Designing a minibinder against a Sphaerisporangium sigma factor

The target was an RNA polymerase sigma-70 factor of the Sigma-E family, from Sphaerisporangium.

Target sequence: MSEGFAEYAAARYERLCRIGYLLSHNWMTAEDLTQTALVRAWGAWHRIDGDPDPYVYRIIINTYTSWSRRHWRNEIPQEVMPERAEPSDFSQRIADSDVIWAALRGLAPRQRAVVVLYYFEELTLQQIAHTLDCSLGTVKSQMSRALKRLRVNPALEAMKVKVAP

Starting binder sequence: DDDDEDDDETARRLVRKAFDVIFRYQRARRRGGGDGDDGRRSARAAILKLISEAFDLEDFDDVAFLFILAALQSLLAA

Structure prediction before any mutation:
């Protein structure tokens, strides 16, 4: 086995799955994306200089984007919505556990990737541009559109009312 | 503006911390831990501390703040 790869994979597996889940809202898809990215990273391990995360993130994002174009209908199936719990009479836990997904599902796949990398993985816009192999201007444009949509997202607007002082 | 990266770094760091709290809580729940109510209270306290930190900062990123609130809401729904 390649030197250091097994330690990287073990240390990052959950984090990579979280990225995949934020993109897809599906744990099976998240694990498939992560597994795909780690297999590719294993094959390229000797060529990766420094931190492997940008290389692995790029594979996850590009693979997800490709799968989304082919399966765009599956990106928003009813099963991706939060599992409905009890009838509303005495259960208030239904969609609230997925407010983050409700916000993210309103973004196009590339815009969603930009937001996830920026806010949840703390990459700079320059690092995102490198990861996604596009210009900084493209990333800035995608971020601007994403922020505009997030600011008017109904699930987040409802959140402001619930937690306003 | 890229010139305000220090403020943006702080907002992103708080969002990441909130998300890490959520994932640790959900992972513990799936294992069937015996202290579910204690785990929820601990996770909520951690998120509320992050909210307090965000309130202490001027001009905090509004979208970042919404994500931290969303993390809190997901704990209340759990």
């Amino acid at each position: 086995m390649s030197e250091g790869f097994a330690e990287y994979a073990a240390a990052r597996y959950e984090r990579l799955c979280r990225i995949g889940y934020l993109l897809s809202h599906n744990w099976m898809t998240a694990e498939d994306l992560t597994q795909t990215a780690l297999v590719r990273a294993w094959g390229a391990w000797h060529r990766i200089d420094g931190d492997p995360d940008p290389y692995v993130y790029r594979i996850i994002i590009n693979t997800y984007t490709s799968w989304s174009r082919r399966h765009w209908r599956n990106e928003i199936p009813q099963e991706v919505m939060p599992e409905r719990a009890e009838p509303s009479d005495f259960s208030q836990r239904i969609a609230d556990s997925d407010v983050i997904w409700a916000a993210l599902r309103g973004l196009a796949p590339r815009q969603r990737a930009v937001v996830v990398l920026y806010y949840f993985e703390e990459l700079t816009l320059q690092q995102i541009a490198h990861t996604l192999d596009c210009s900084l201007g493209t990333v800035k444009s995608q971020m601007s559109r994403a922020l505009k949509r997030l600011r008017v997202n109904p699930a987040l607007e409802a959140m402001k009312v619930k937690v306003a002082p | 503006d890229d010139d305000d990266e220090d403020d943006d770094e702080t907002a992103r760091r708080l969002v990441r911390k909130a998300f890490d709290v959520i994932f640790r809580y959900q992972r513990a729940r799936r294992r069937g831990g015996g202290d579910g109510d204690d785990g929820r209270r601990s996770a909520r306290a951690a998120i509320l501390k992050l909210i307090s930190e965000a309130f202490d900062l001027e001009d905090f990123d509004d979208v970042a703040f919404l994500f931290i609130l969303a993390a809190l809401q997901s704990l209340l729904a759990a």

All structures and binding effects here were computed, not measured, and may be mistaken.

Mutant 1. Binder arginine 16, which formed a salt bridge with target Glu122 but lay near the like-charged target Arg15, was changed to glutamine. The predicted verdict was a loss of affinity. Gln16 touched only target Phe120, suggesting that the salt bridge had been worth more than the repulsion cost. The starting binder remained the best design so far.

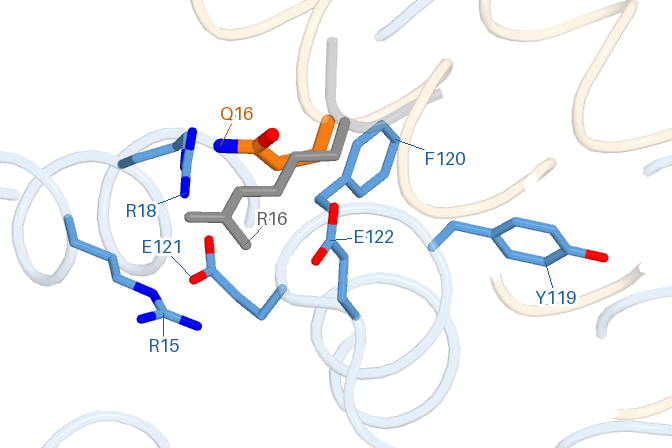
Arginine 16 to glutamine near target Arg15, Phe120 and Glu122, with the old side chain gray, the new one orange and target residues blue. Throughout, dashed lines are the polar contacts of just the one model drawn; the text goes by what most predictions agree on, which may be fewer bonds.

Mutant 2. Arginine 12 went to lysine and phenylalanine 67 to histidine. Arg12 had rested on target Tyr118, Tyr119 and Glu122 and hydrogen-bonded to the backbone of Glu122 and Leu123; Phe67 had sat among target Val115, Tyr119, Phe120 and Leu150. For this pair, predicted binding was far lower, and no reliable complex emerged. Lysine offers fewer hydrogen bonds and histidine is more polar, so either could have been responsible.

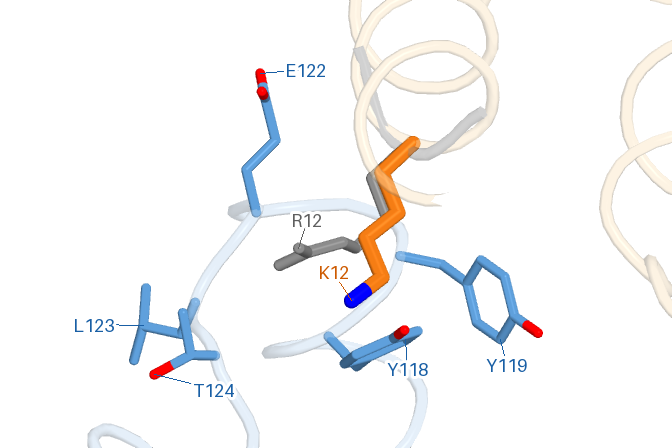
Arginine 12 to lysine near target Tyr118, Glu122 and Leu123, with the mutant laid onto the earlier pose.

Mutant 3. Phenylalanine 67, the occupant of that hydrophobic pocket, was changed on its own to isoleucine. Compared with the best design so far, the mutant showed a loss of predicted affinity. Ile67 reached only target Tyr119. Hydrophobicity alone was apparently insufficient without the reach of the ring.

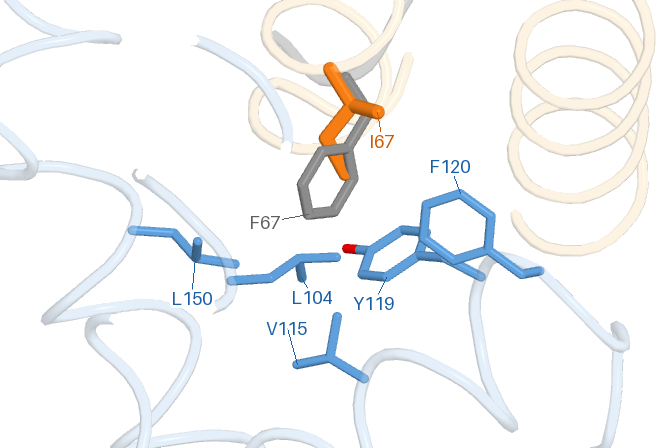
Phenylalanine 67 to isoleucine among target Val115, Tyr119, Phe120 and Leu150.

Mutant 4. Arginine 27, salt-bridged to target Glu14, went to valine, and alanine 78, which grazed target Arg93, went to arginine. Modelled affinity decreased. Val27 scarcely reached Glu14 and Arg78 found no lasting partner. The binder shifted, bringing its Gln26 against target Phe90 and Arg93 but parting its Phe23 from target Trp27. The lost salt bridge was a plausible cause, though not an isolated one.

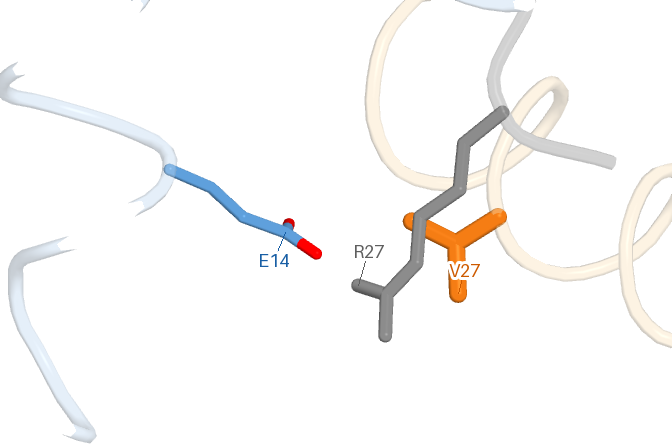
Arginine 27 to valine beside target Glu14.

Mutant 5. Arginine 12, the hydrogen-bond donor to the target's Glu122–Leu123 backbone, became isoleucine, while glutamine 73, which lay against target Met159, became tyrosine. In the model, the pair appeared to impair binding severely, and the binder could not be placed with confidence. Isoleucine's side chain cannot donate hydrogen bonds, although the bulkier tyrosine may also have contributed.

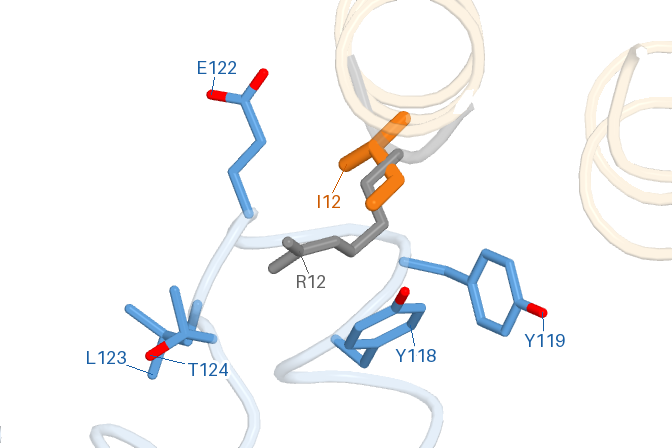
Arginine 12 to isoleucine near target Tyr118, Glu122 and Leu123.

Mutant 6. Aspartate 2, in a loop with no regular target contact, went to tyrosine, and arginine 12, at the target's Tyr118–Leu123 stretch, went to serine. Against the target, this made for a worse predicted binder. Tyr2 stayed out of the interface, and Ser12 touched only target Glu122. Serine was probably too short to replace arginine's packing and backbone bonds.

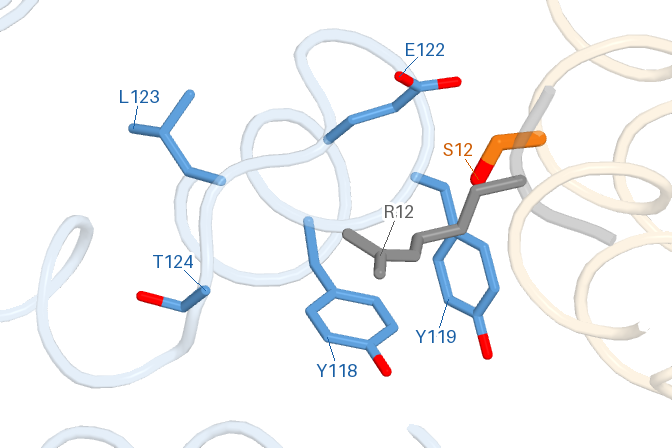
Arginine 12 to serine near target Tyr118, Tyr119 and Glu122.

Mutant 7. Phenylalanine 23, which nestled against target Arg18, Tyr21 and Trp27, was changed to glutamine. The computed verdict was a large loss, with no dependable binding arrangement. This single mutation suggested that the patch needed a broad nonpolar ring, for which a flexible amide was a poor substitute.

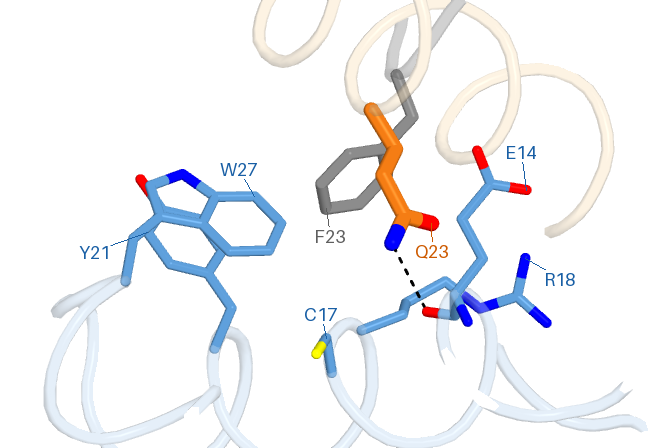
Phenylalanine 23 to glutamine beside target Arg18, Tyr21 and Trp27.

Mutant 8. Glutamate 9, which had no consistent target contact, was shortened to aspartate. For this mutation, predicted binding was about steady. Asp9 also stayed clear of the target, and nearby contacts rearranged a little. Keeping the charge at a position outside the interface seemed to matter little, and the mutation was not retained.

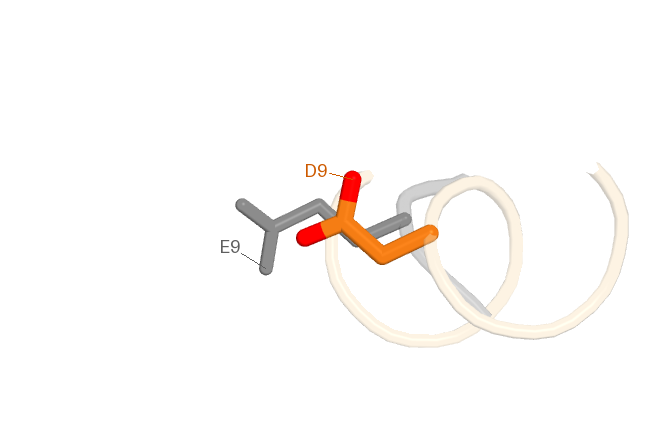
Glutamate 9 to aspartate, with no target residue close enough to draw.

Mutant 9. Arginine 40, which lacked a stable target partner, went to leucine, and phenylalanine 67, in the pocket by target Val115 and Leu150, went to arginine. Compared with the best design so far, still the starting binder, the mutant showed a steep loss of predicted affinity. No convincing complex formed. Burying a charge in a hydrophobic pocket was the likelier problem, though Leu40 was not tested alone.

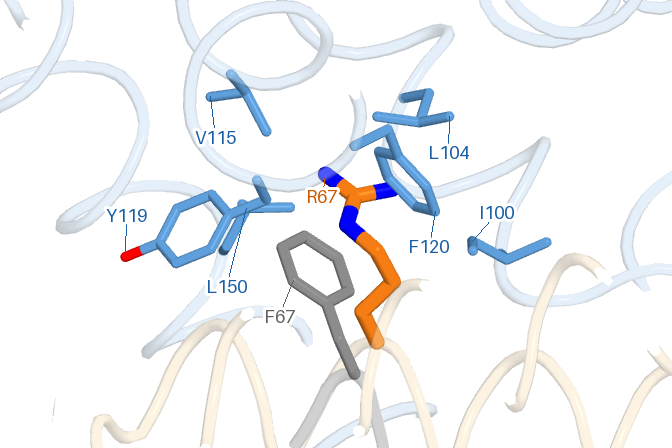
Phenylalanine 67 to arginine among target Val115, Phe120 and Leu150.

Mutant 10. Isoleucine 22, which made no persistent contact with the target, became leucine. Computed affinity increased, and this became the best design so far. Leu22 made no such contact either, but the binder moved: its Phe19 met target Trp101, its Phe55 met target Met159, and its Arg12 traded a backbone hydrogen bond at target Glu122 for one at Tyr118. The effect was presumably indirect, perhaps through packing within the binder.

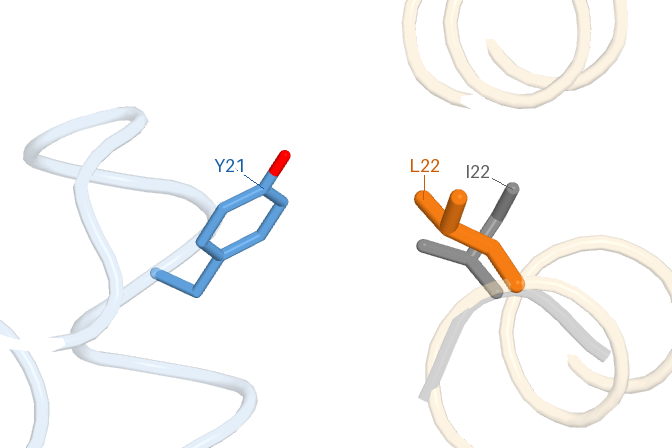
Isoleucine 22 to leucine near target Tyr21, with the old binder laid onto the new pose.

Mutant 11. Leucine 66 went to alanine and leucine 69 to arginine. In the shifted pose, both had touched target Ile100, and Leu66 also met Leu150 and Asn153. The pair appeared to have little effect on predicted binding and was set aside. Ala66 lay against target Leu156, Met159 and Lys160, while Arg69 touched Met159 and hydrogen-bonded to the backbone of Ala158 and Val161. The binder shifted again and lost the contacts gained with Leu22, possibly cancelling any benefit.

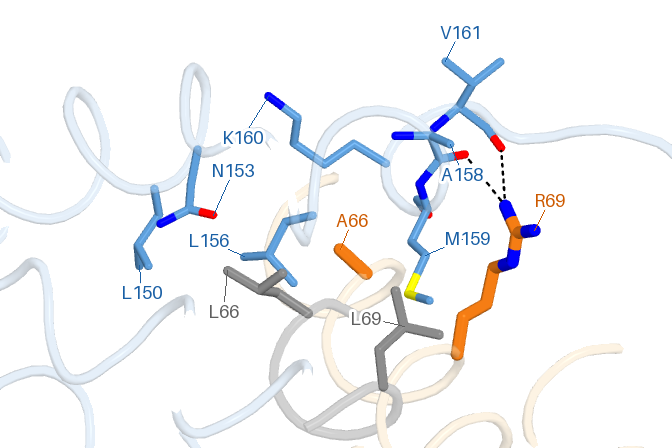
Leucine 66 to alanine and leucine 69 to arginine near target Leu156, Ala158, Met159 and Val161.

Mutant 12. Alanine 70, which packed against target Trp101 and hydrogen-bonded to it through its own backbone, became glycine. Against the target, this made for a worse binder in the prediction. Gly70 only brushed target Ile100 and Met159, and the binder slid away from Trp101. In this pose the methyl group may have been a useful support; glycine also tends to loosen helices.

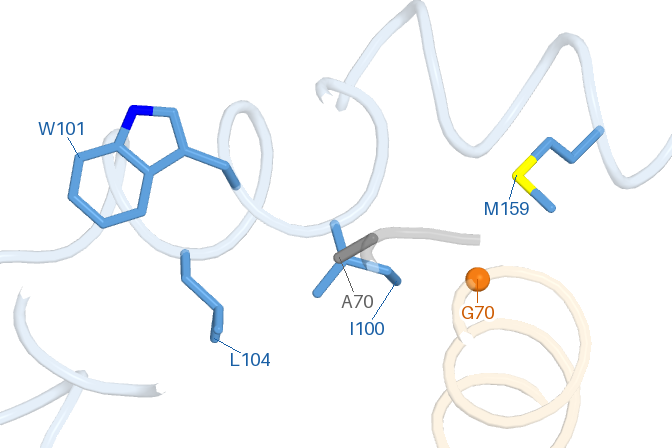
Alanine 70 to glycine near target Ile100, Trp101 and Met159.

Mutant 13. Phenylalanine 19, which touched target Leu22, Trp101 and Phe120, went to glycine, and leucine 69, against target Ile100, went to arginine. The predicted verdict was a gain, and both mutations were carried forward. Gly19 made almost no contact, while Arg69 lay along target Met159 and Lys162 and hydrogen-bonded to their backbone. The binder resettled, with its Arg13 reaching target Glu122, Phe23 reaching Cys17 and Arg24 pairing with Glu14, though some other contacts lapsed. Removing the ring may have allowed this fit, but neither mutation could be credited alone.

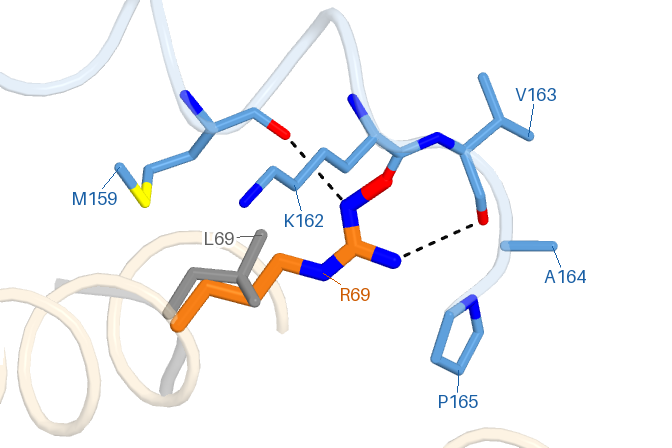
Leucine 69 to arginine near target Met159 and Lys162, with the old binder laid onto the new pose.

Mutant 14. Arginine 12 went to histidine and arginine 69 to lysine. The first had hydrogen-bonded to the target backbone at Tyr118, Glu122 and Leu123, the second at Met159 and Lys162. For these mutations, modelled binding was much lower. His12 still packed locally and bonded to Tyr118, and Lys69 kept only Met159. Arginine's ability to bridge several backbone oxygens probably mattered at one or both sites.

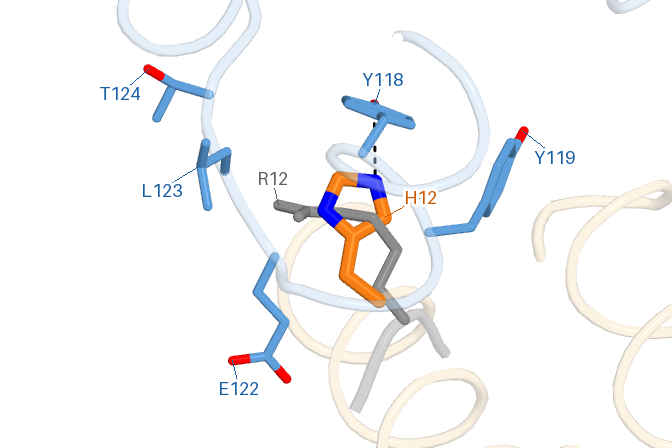
Arginine 12 to histidine near target Tyr118, Glu122 and Leu123.

Mutant 15. Arginine 12, with those same backbone bonds, became phenylalanine, and phenylalanine 67, whose pocket now included target Leu104, became methionine. Compared with the best design so far, the mutant showed a large loss of predicted affinity, and its placement was uncertain. Missing hydrogen bonds, a poorly filled pocket or both could have explained it.

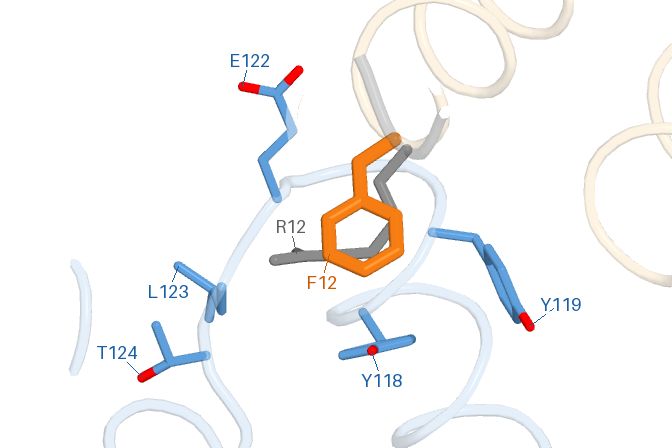
Arginine 12 to phenylalanine near target Tyr118, Glu122 and Leu123.

Mutant 16. Aspartate 20, salt-bridged to target Arg18, went to glutamate, and leucine 66, now against target Met159 and Lys160, went to alanine. Predicted affinity increased, giving a new best design so far. Glu20 kept the salt bridge and also packed against Arg18. Ala66 added target Leu156, and binder Arg69 gained a bond to the target's Val161 backbone. A longer acid and a smaller hydrophobic residue may each have fitted more closely, but their contributions were not separated.

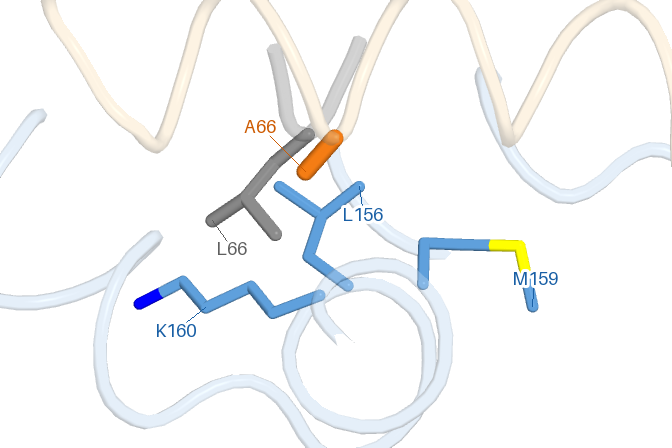
Leucine 66 to alanine beside target Leu156, Met159 and Lys160.

Mutant 17. Glutamine 26, which touched target Trp27 and hydrogen-bonded to target Asp98, became methionine. This appeared to have almost no effect on computed binding, so glutamine stayed. Met26 packed against target Tyr21 and Trp27, and the extra nonpolar contact perhaps offset the lost hydrogen bond.

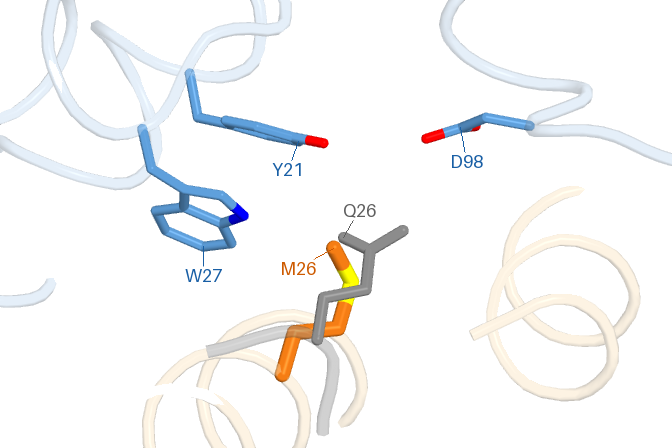
Glutamine 26 to methionine near target Tyr21, Trp27 and Asp98.

Mutant 18. Valine 63, against target Tyr119, Leu147 and Arg151, went to isoleucine, and alanine 70, now against target Val99, went to glycine. This made for an essentially unchanged binder in the prediction, and neither mutation was kept. Ile63 additionally reached target Leu150, but Gly70 made only glancing contacts and binder Phe67 lost target Leu104. Small gains and losses may have balanced.

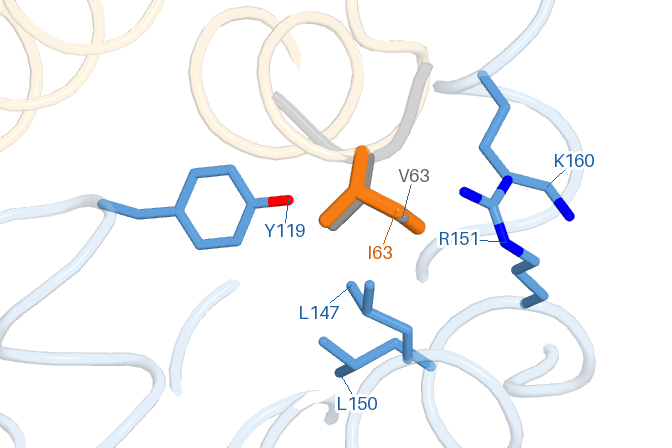
Valine 63 to isoleucine among target Tyr119, Leu147, Leu150 and Arg151.

The best design overall was mutant 16, which was predicted to bind far better than the starting binder, with a confidently modelled interface. It carried phenylalanine 19 to glycine, aspartate 20 to glutamate, isoleucine 22 to leucine, leucine 66 to alanine and leucine 69 to arginine.

Final binder sequence: DDDDEDDDETARRLVRKAGEVLFRYQRARRRGGGDGDDGRRSARAAILKLISEAFDLEDFDDVAFAFIRAALQSLLAA

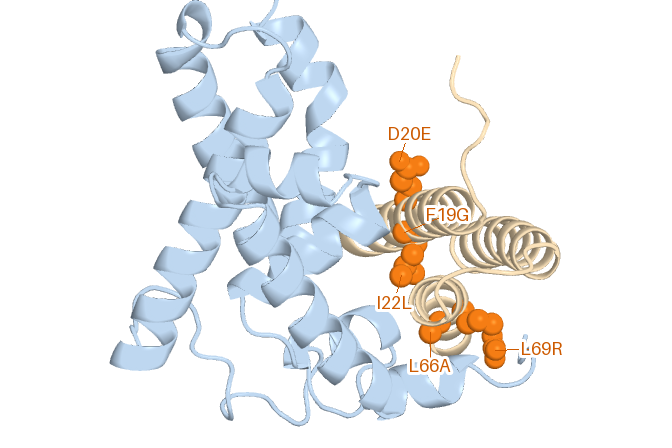
The final complex, with the target pale blue, the binder pale orange and the side chains that differ from the start as orange spheres.

The predictions favored two aromatic anchors on the binder: Phe23 against target Arg18, Tyr21 and Trp27, and Phe67 in the pocket of target Leu104, Val115, Tyr119, Phe120 and Leu150. They also favored arginine at binder positions 12 and 69, bonding to the target backbone around Glu122 and Val161; every mutant that replaced Arg12 fared worse, although each carried a second mutation. Complementary charges surrounded the anchors, with binder Arg13 and Arg16 facing target Glu122, Arg24 and Arg27 facing Glu14, and Glu20 facing Arg18. Small residues were accommodated at binder positions 19 and 66, and leucine was preferred to isoleucine at 22. The changes to avoid, on these predictions, were polar or smaller replacements for the two anchoring rings, loss of the arginines' backbone bonds or salt bridges, and glycine as a lone change at binder position 70.